The binder covered a surface built mostly of β-strands on a transporter-associated domain-containing protein from Cyanophyceae. This surface comprised a hydrophobic patch, a rim of charged and polar side chains, and a strand near the target's C-terminus.

Target sequence: MIAFEVYLNGEKLCTAGLRDLSVLTAILNWRQRQADAPAANPEELDAEDFRLYVGGMLNIAEGSREFLRWLDLNLEVGDEITIKIADANTVDIPIRREKVELNFSPRK

Starting minibinder, 89 residues: SSAESIALIKELLDKVKENPKLTITRNVELGGFKGEATVFVKNGRLWVELELGDWELSVEVPRKDKDAVKKLLMVVQEFDEKLKRIKAQ

A model of the two together, with the target as the first chain:
């Protein structure tokens, strides 16, 4: 199955993948917090500036999706991330799975 | 373009997540269909609603989920691809 093999500074962190994912994604973000902005979410006040997220989404049924997370890390300047696209026989169990309902329908 | 519309929707989600009193609607284009995206918070949940061509989509996640924006964007990306397939038929 298609997977992402993810490395930090040469150390393998995970093999992220699952059969029949509709989306598999890796996001490297830099968020510069504005010190004078009102705190909308207390957890965001503790967030660091550089984050790596690796996750995916399953299409379970027409109105149902499941989100998967393998990795969510703080990084620092000088860190090196390597992501290899692989055909893997085994993958890691996601650290989080959540189902969401959605409405997709014709408009009248 | 789809890429520009997805980037706009991300910006709207980030703004509304930080300022939950806001409701924002913008013109978007996904999968070659023109329409609107509306983003808001209701009952502690972050929403995106899309109306594009003959189709609509709505989805929500807990606002306090630190992955809320990422999850909603994955749904938008899948919807964009679904609309592309519909248009190509």
């Amino acid at each position: 199955m298609i997977a992402f093999e993810v490395y930090l500074n040469g150390e393998k962190l995970c093999t992220a993948g699952l059969r029949d994912l509709s989306v598999l994604t890796a996001i490297l973000n830099w968020r510069q917090r504005q010190a004078d902005a009102p705190a909308a979410n207390p957890e965001e006040l503790d967030a660091e500036d550089f984050r790596l997220y690796v996750g995916g989404m399953l299409n379970i049924a027409e109105g149902s999706r499941e989100f998967l997370r393998w990795l969510d890390l703080n990084l620092e300047v000088g860190d090196e991330i390597t992501i290899k696209i692989a055909d893997a026989n085994t993958v890691d169990i996601p650290i989080r799975r959540e189902k969401v309902e959605l409405n997709f329908s014709p408009r009248k | 373009s789809s890429a520009e519309s997805i980037a706009l929707i991300k910006e709207l989600l980030d703004k509304v997540k930080e300022n939950p009193k806001l409701t924002i609607t913008r013109n978007v284009e996904l999968g070659g269909f023109k329409g609107e995206a509306t983003v808001f918070v209701k009952n502690g949940r972050l929403w995106v609603e899309l109306e594009l061509g003959d189709w609509e989509l709505s989805v929500e996640v807990p606002r306090k989920d630190k992955d809320a924006v990422k999850k909603l964007l994955m749904v938008v990306q899948e919807f964009d691809e679904k609309l592309k397939r519909i248009k190509a038929q």

In the starting design, binder strand 4 paired with the backbone of target N103 and S105. Binder helix 2 lay across target Y53, M57 and F67, and the loop leading into it faced target R51, R69 and D72. Each variant carried edits to the binder and was compared with the parent, the best design up to that point. All structures and outcomes described here were computed, and none was measured in an experiment.

## Variant 1: K66→R

Binder K66, in the loop before helix 2, formed a salt bridge with target D72 near the like charges of target R51 and R69. Arginine gave a predicted gain and was carried forward. R66 had the same partners, so the contacts did not explain the gain, although its broader charged group may have paired better with the aspartate.

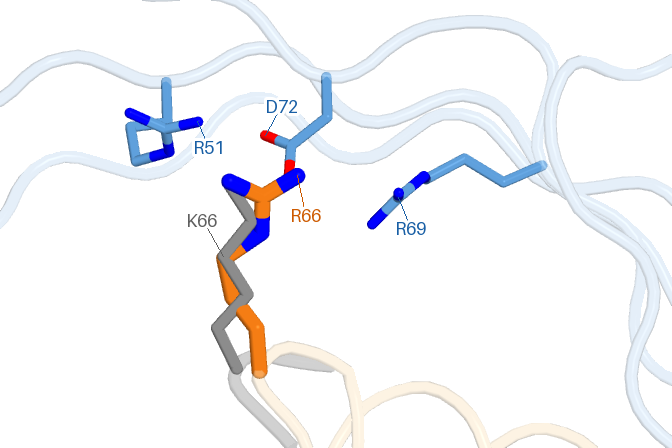
K66→R, with the old side chain in gray, the new one in orange, and target R51, R69 and D72 in blue. The close-ups each come from a single predicted structure, whose polar contacts are dashed; some don't hold up in repeat predictions, and the text doesn't count them.

## Variant 2: E56→M + E78→K

On strand 4, binder E56 paired with the backbone of target S105 and lay against target R107. Binder E78, on helix 2, hydrogen-bonded to target S22 and N59, touched target M57 and formed a salt bridge with target R65. The predicted loss was large. The binder could no longer be placed reliably on the target. Reversing the charge beside target R65 was a plausible cause, but the edits were not separated.

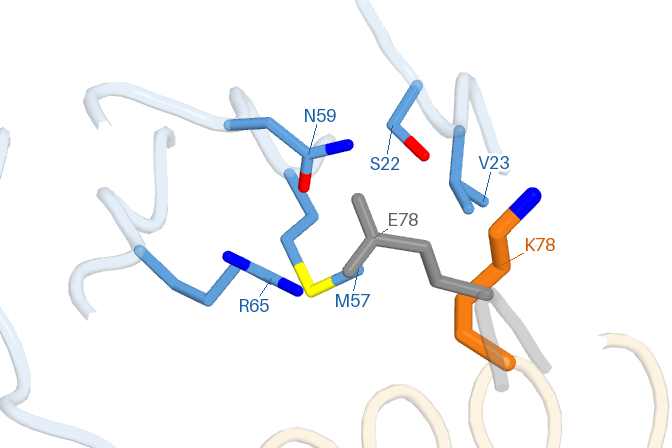
E78→K with target S22, V23, M57, N59 and R65.

## Variant 3: E81→M

Binder E81, on helix 2, had no consistent contact with the target. Methionine left the prediction essentially unchanged, and the parent stayed. M81 found no lasting partner either, which probably explained the indifference despite some shifts elsewhere in the interface.

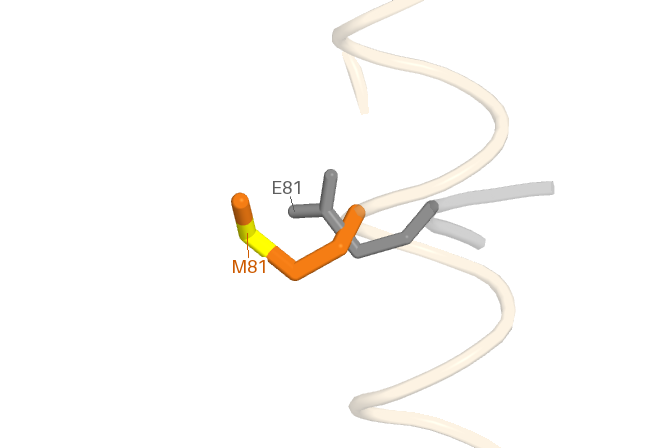
E81→M, with no target residue near enough to be drawn.

## Variant 4: D67→N

Binder loop residue D67 formed a salt bridge with target R69 but sat near the negative charge of target D72. A predicted gain made this variant the parent. N67 hydrogen-bonded to target R51 and D72 and rested on target Y53, while binder R66 added hydrogen bonds to target R51 and N74. The neutral amide probably turned a repulsion into a hydrogen bond and helped the whole loop settle.

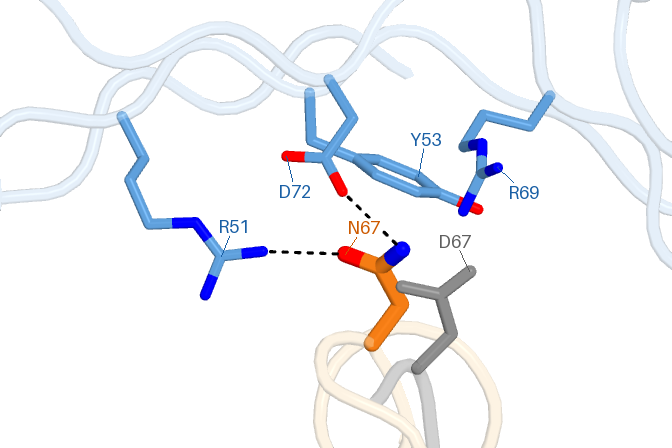
D67→N among target R51, Y53, R69 and D72.

## Variant 5: K82→A

Binder K82, on helix 2, leaned against target F104. Shortening it to alanine brought a predicted loss. A82 still touched that ring, but binder E78, a helical turn away, lost its hydrogen bond to target N59. The longer side chain may have helped hold this stretch of helix in position.

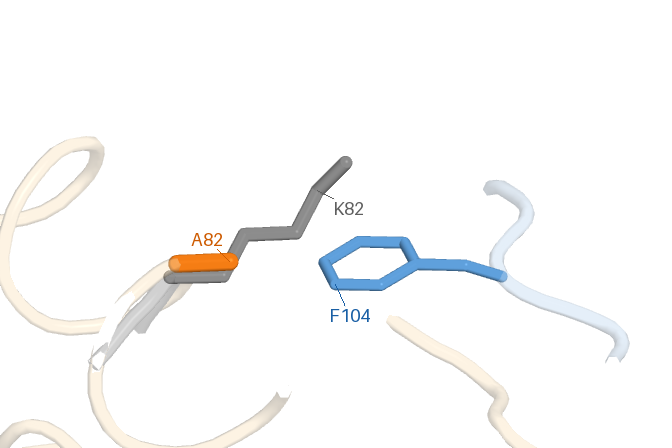
K82→A beside target F104.

## Variant 6: N67→W

In the parent's loop, N67 hydrogen-bonded to target R51 and D72 and touched target Y53. The result with tryptophan was a predicted loss. W67 pressed against the same residues and still bonded to target D72, but its bond to target R51 disappeared, as did those from binder R66 to target R51 and N74. Added bulk apparently could not make up for the disturbed polar network.

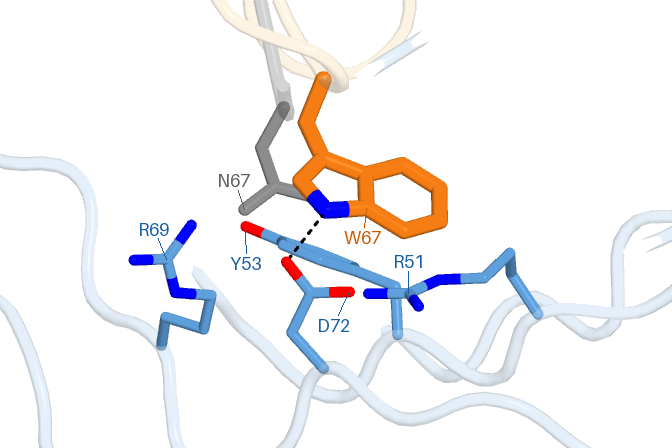
N67→W with target R51, Y53, R69 and D72.

## Variant 7: N67→I

The same binder asparagine, linking target R51 and D72, was changed to isoleucine. A large predicted loss followed. I67 retained only the contact with target Y53, and binder R66 again lost its bonds to target R51 and N74. Unlike tryptophan, isoleucine has no side-chain hydrogen-bond donor, which may explain why it fared worse.

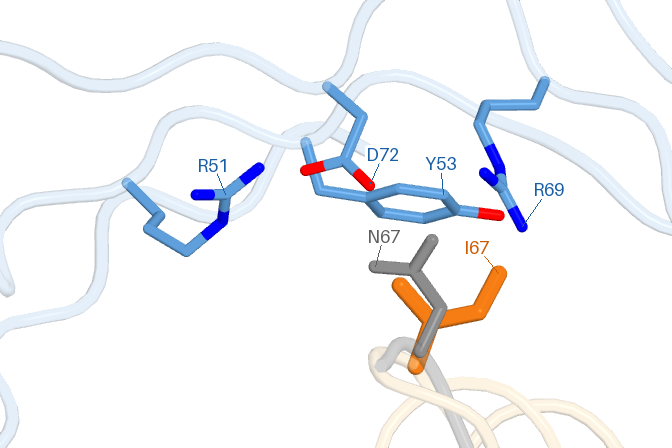
N67→I facing target R51, Y53, R69 and D72.

## Variant 8: K70→P

Early in helix 2, binder K70 lay on target I27 and Y53, close to the positive charge of target R51. Proline produced a large predicted gain and entered the parent. P70 touched target I27 and Y53 without the charge conflict, and binder K10 on helix 1 gained a hydrogen bond to target N29. Relief of repulsion probably helped. Proline is also often tolerated in the first turn of a helix, where it may have stiffened the backbone.

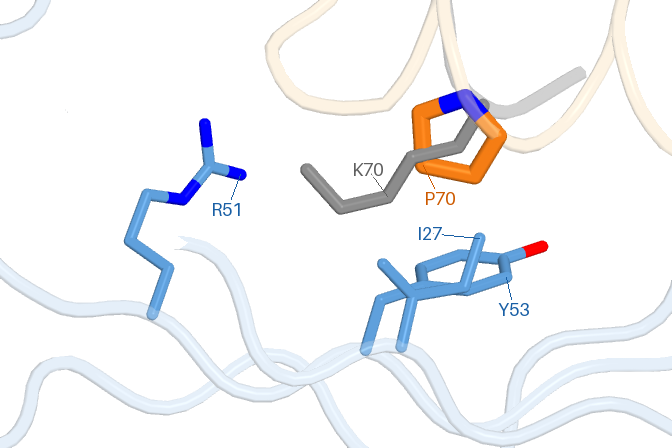
K70→P near target I27, R51 and Y53.

## Variant 9: L52→V + E60→S

Binder L52, on strand 3, made no lasting target contact, and binder E60, on strand 4, only grazed target V100. Together the edits yielded a predicted gain, and both were kept. Neither new residue engaged the target more than before. Binder V61 now reached target F67, while binder W55 lost contact with target S105 and P106. The strands may have adjusted subtly, but the contacts offered no clear explanation, and neither edit could be credited alone.

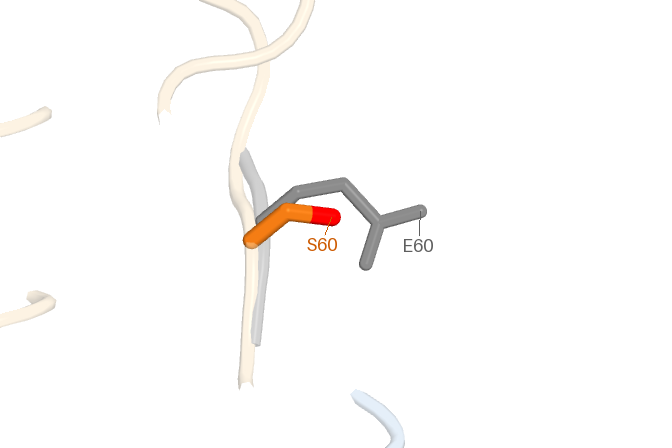
E60→S, with no target residue within drawing range.

## Variant 10: E78→Y

From helix 2, binder E78 engaged target S22 and N59 through hydrogen bonds and target R65 through a salt bridge. Tyrosine incurred a large predicted loss. Y78 reached target L102 and hydrogen-bonded to target R65, but the salt bridge and the original hydrogen bonds were gone. Binder M74 and V75 also came off target M57, suggesting that the ring both lacked the needed charge and disturbed nearby packing.

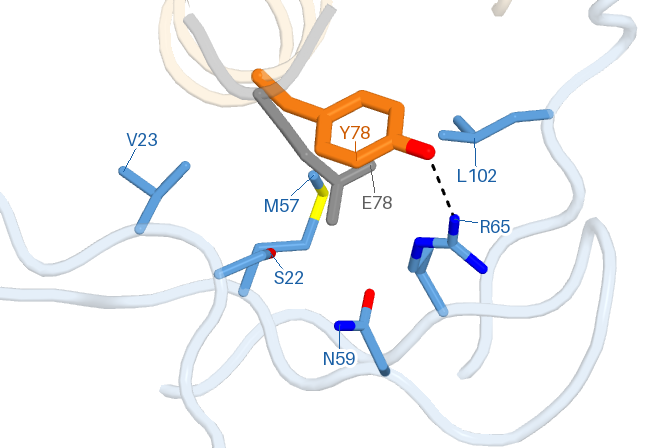
E78→Y with target S22, M57, N59, R65 and L102.

## Variant 11: V75→W + K82→I

On helix 2, binder V75 sat against target M57 and F67, and binder K82 against target F104. The pair showed a large predicted loss. I82 kept its partner, and W75 extended its contacts to target R65, V100, E101 and L102. However, binder S58 lost its backbone pairing with target N103, and binder V59 left target L102. The tryptophan may have wedged the strands apart, though its effect was not isolated.

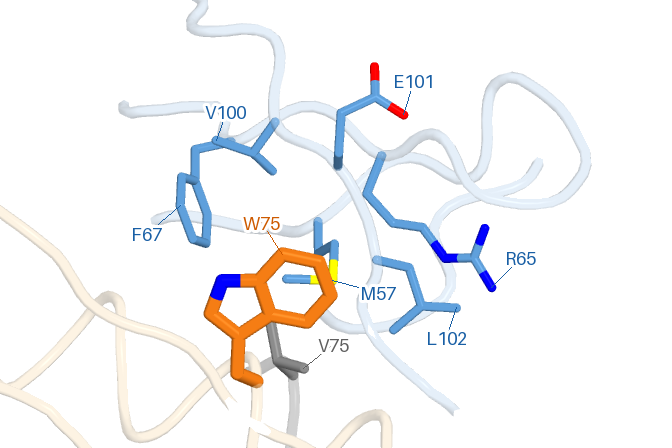
V75→W among target M57, R65, F67, V100, E101 and L102.

## Variant 12: W55→L

Binder W55, on strand 4, rested against target F104. With leucine there was a predicted loss. L55 no longer reached that ring and merely brushed target S105 and R107, while binder E51 lost its salt bridge to target R107. The broad aromatic side chain probably helped secure this end of the strand.

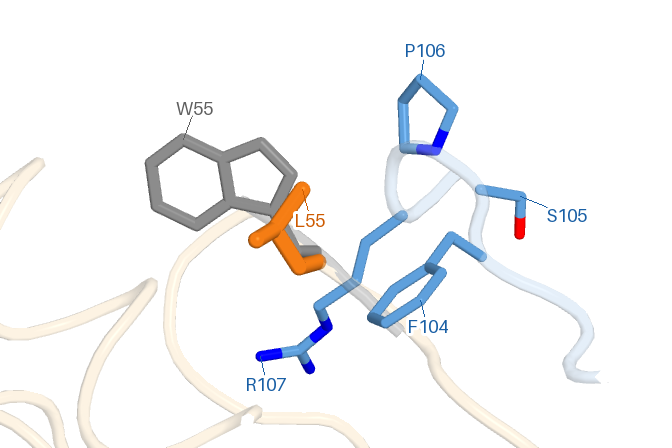
W55→L alongside target F104, S105, P106 and R107.

## Variant 13: E18→D + E78→T

Binder E18, on helix 1, formed a salt bridge with target R31, while binder E78 held target S22, N59 and R65. The combination led to a large predicted loss. D18 preserved its salt bridge, whereas T78 touched only target M57, which binder M74 no longer contacted. These contacts pointed to the short, uncharged threonine as the likelier cause.

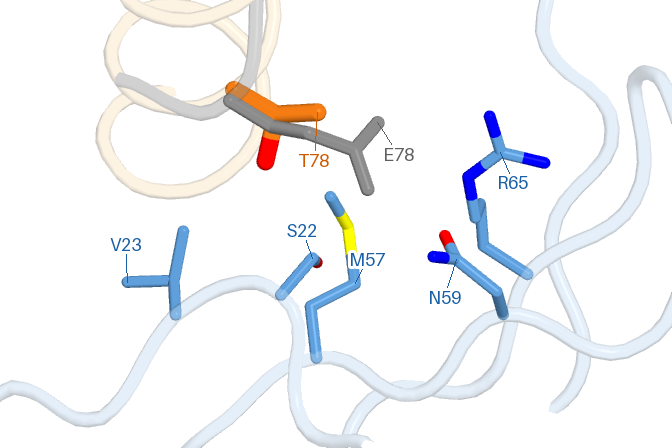
E78→T beside target S22, V23, M57, N59 and R65.

## Variant 14: R66→Y + Q77→G

Binder loop residue R66 made a salt bridge with target D72 and hydrogen bonds with target R51 and N74. Binder Q77, on helix 2, lightly brushed target V23. This variant registered a large predicted loss. Y66 bonded to target R51 but lacked the salt bridge and the bond to target N74, and G77 had no stable partner. A weaker loop network, a helix loosened by glycine, or both could have been responsible.

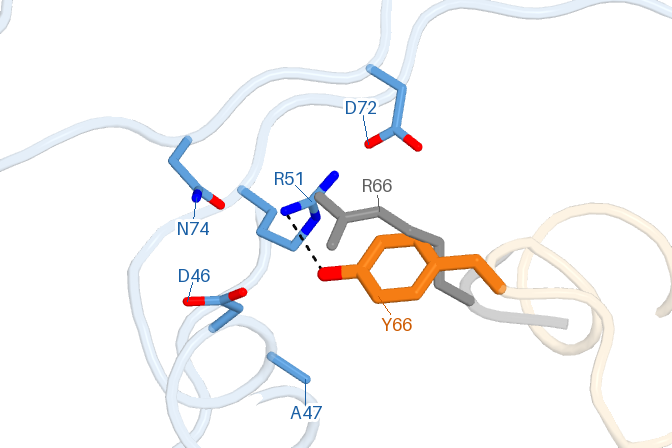
R66→Y with target D46, A47, R51, D72 and N74.

## Variant 15: E56→I

Binder E56, on strand 4, paired with the backbone of target S105 and touched target R107. Isoleucine brought neither a predicted gain nor a loss and was not adopted. I56 kept both interactions, presumably because strand pairing uses main-chain atoms and isoleucine suits a strand.

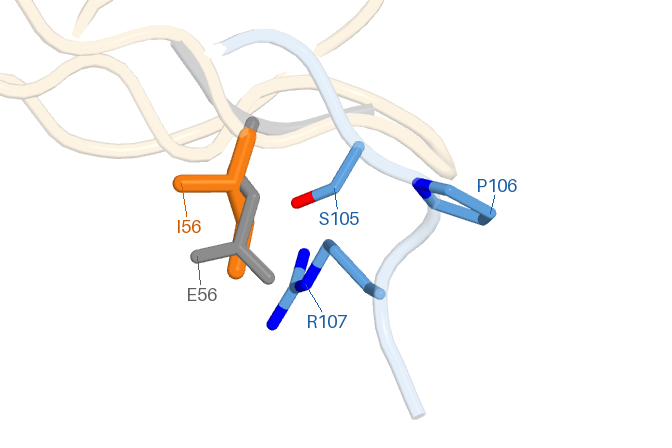
E56→I next to target S105, P106 and R107.

## Variant 16: K71→P

Binder K71, on helix 2, lay against target F67 and formed a salt bridge with target E98. Here the outcome was a large predicted loss. P71 still touched target F67, but the salt bridge vanished, binder N67 lost its bond to target R51, and binder V75 left target M57. Besides removing a well-matched charge, a proline directly after binder P70 may have distorted the helix.

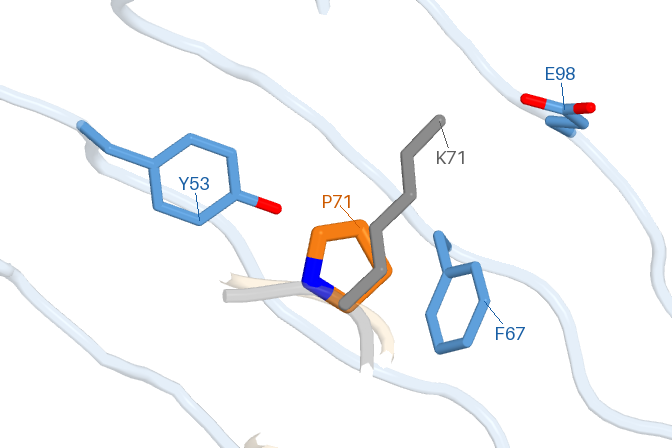
K71→P near target Y53, F67 and E98.

## Variant 17: E18→D

Binder E18, the helix 1 partner of target R31, was shortened to aspartate on its own. The prediction was about level with the parent, which was retained. D18 maintained the salt bridge, so either acid seemed adequate. This supported E78→T as the main source of the loss in variant 13.

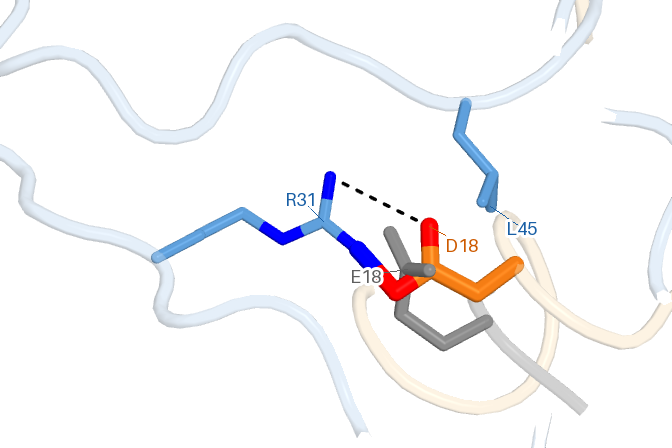
E18→D with target R31 and L45.

## The final design and the target's preferences

The best design overall was variant 9, which carried L52→V + E60→S + K66→R + D67→N + K70→P and represented a large predicted gain over the start.

Final sequence: SSAESIALIKELLDKVKENPKLTITRNVELGGFKGEATVFVKNGRLWVELEVGDWELSVSVPRKDRNAVPKLLMVVQEFDEKLKRIKAQ

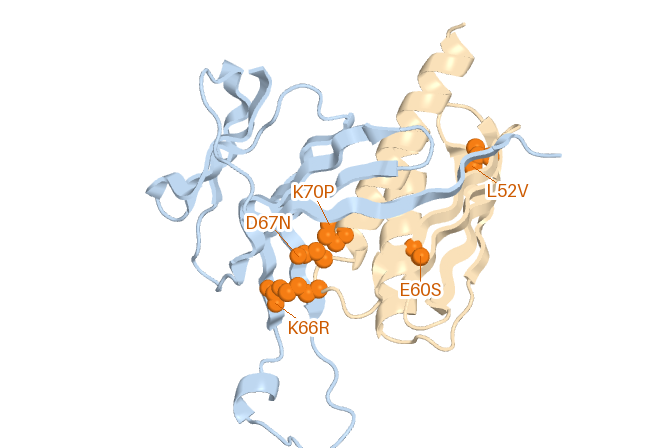
The final complex, with the target in pale blue, the binder in pale orange, and side chains that differ from the start as orange spheres.

The predictions favored a binder that paired strand 4 with the target's C-terminal strand and laid nonpolar side chains on the adjoining surface. Binder M74 and V75 covered target M57 and F67, while binder W55, L57, F79 and K82 gathered around target F104. Tryptophan was preferred to leucine at binder position 55, and lysine to alanine at 82. The roles of binder L57, M74 and F79 rested on modelled contacts alone, since they were never edited.

Around this patch, the predictions favored closely matched polar groups on the binder: arginine at 66 and a small neutral amide at 67 for the region around target D72, lysine at 71 for target E98, and glutamate at 78 for target S22, N59 and R65. At binder position 70, near target R51, uncharged proline was much preferred to lysine. Binder V52 and S60 were favored as a pair, and positions 18, 56 and 81 tolerated the single edits tried.

The predictions argued against replacing binder E78, placing large or branched hydrophobic residues at 67, or putting proline at 71. Tryptophan at 75, isoleucine at 82, tyrosine at 66 and glycine at 77 were disfavored only as parts of paired edits. Throughout, a larger side chain that touched more of the target brought no predicted benefit when existing hydrogen bonds, salt bridges or strand pairing were lost in exchange.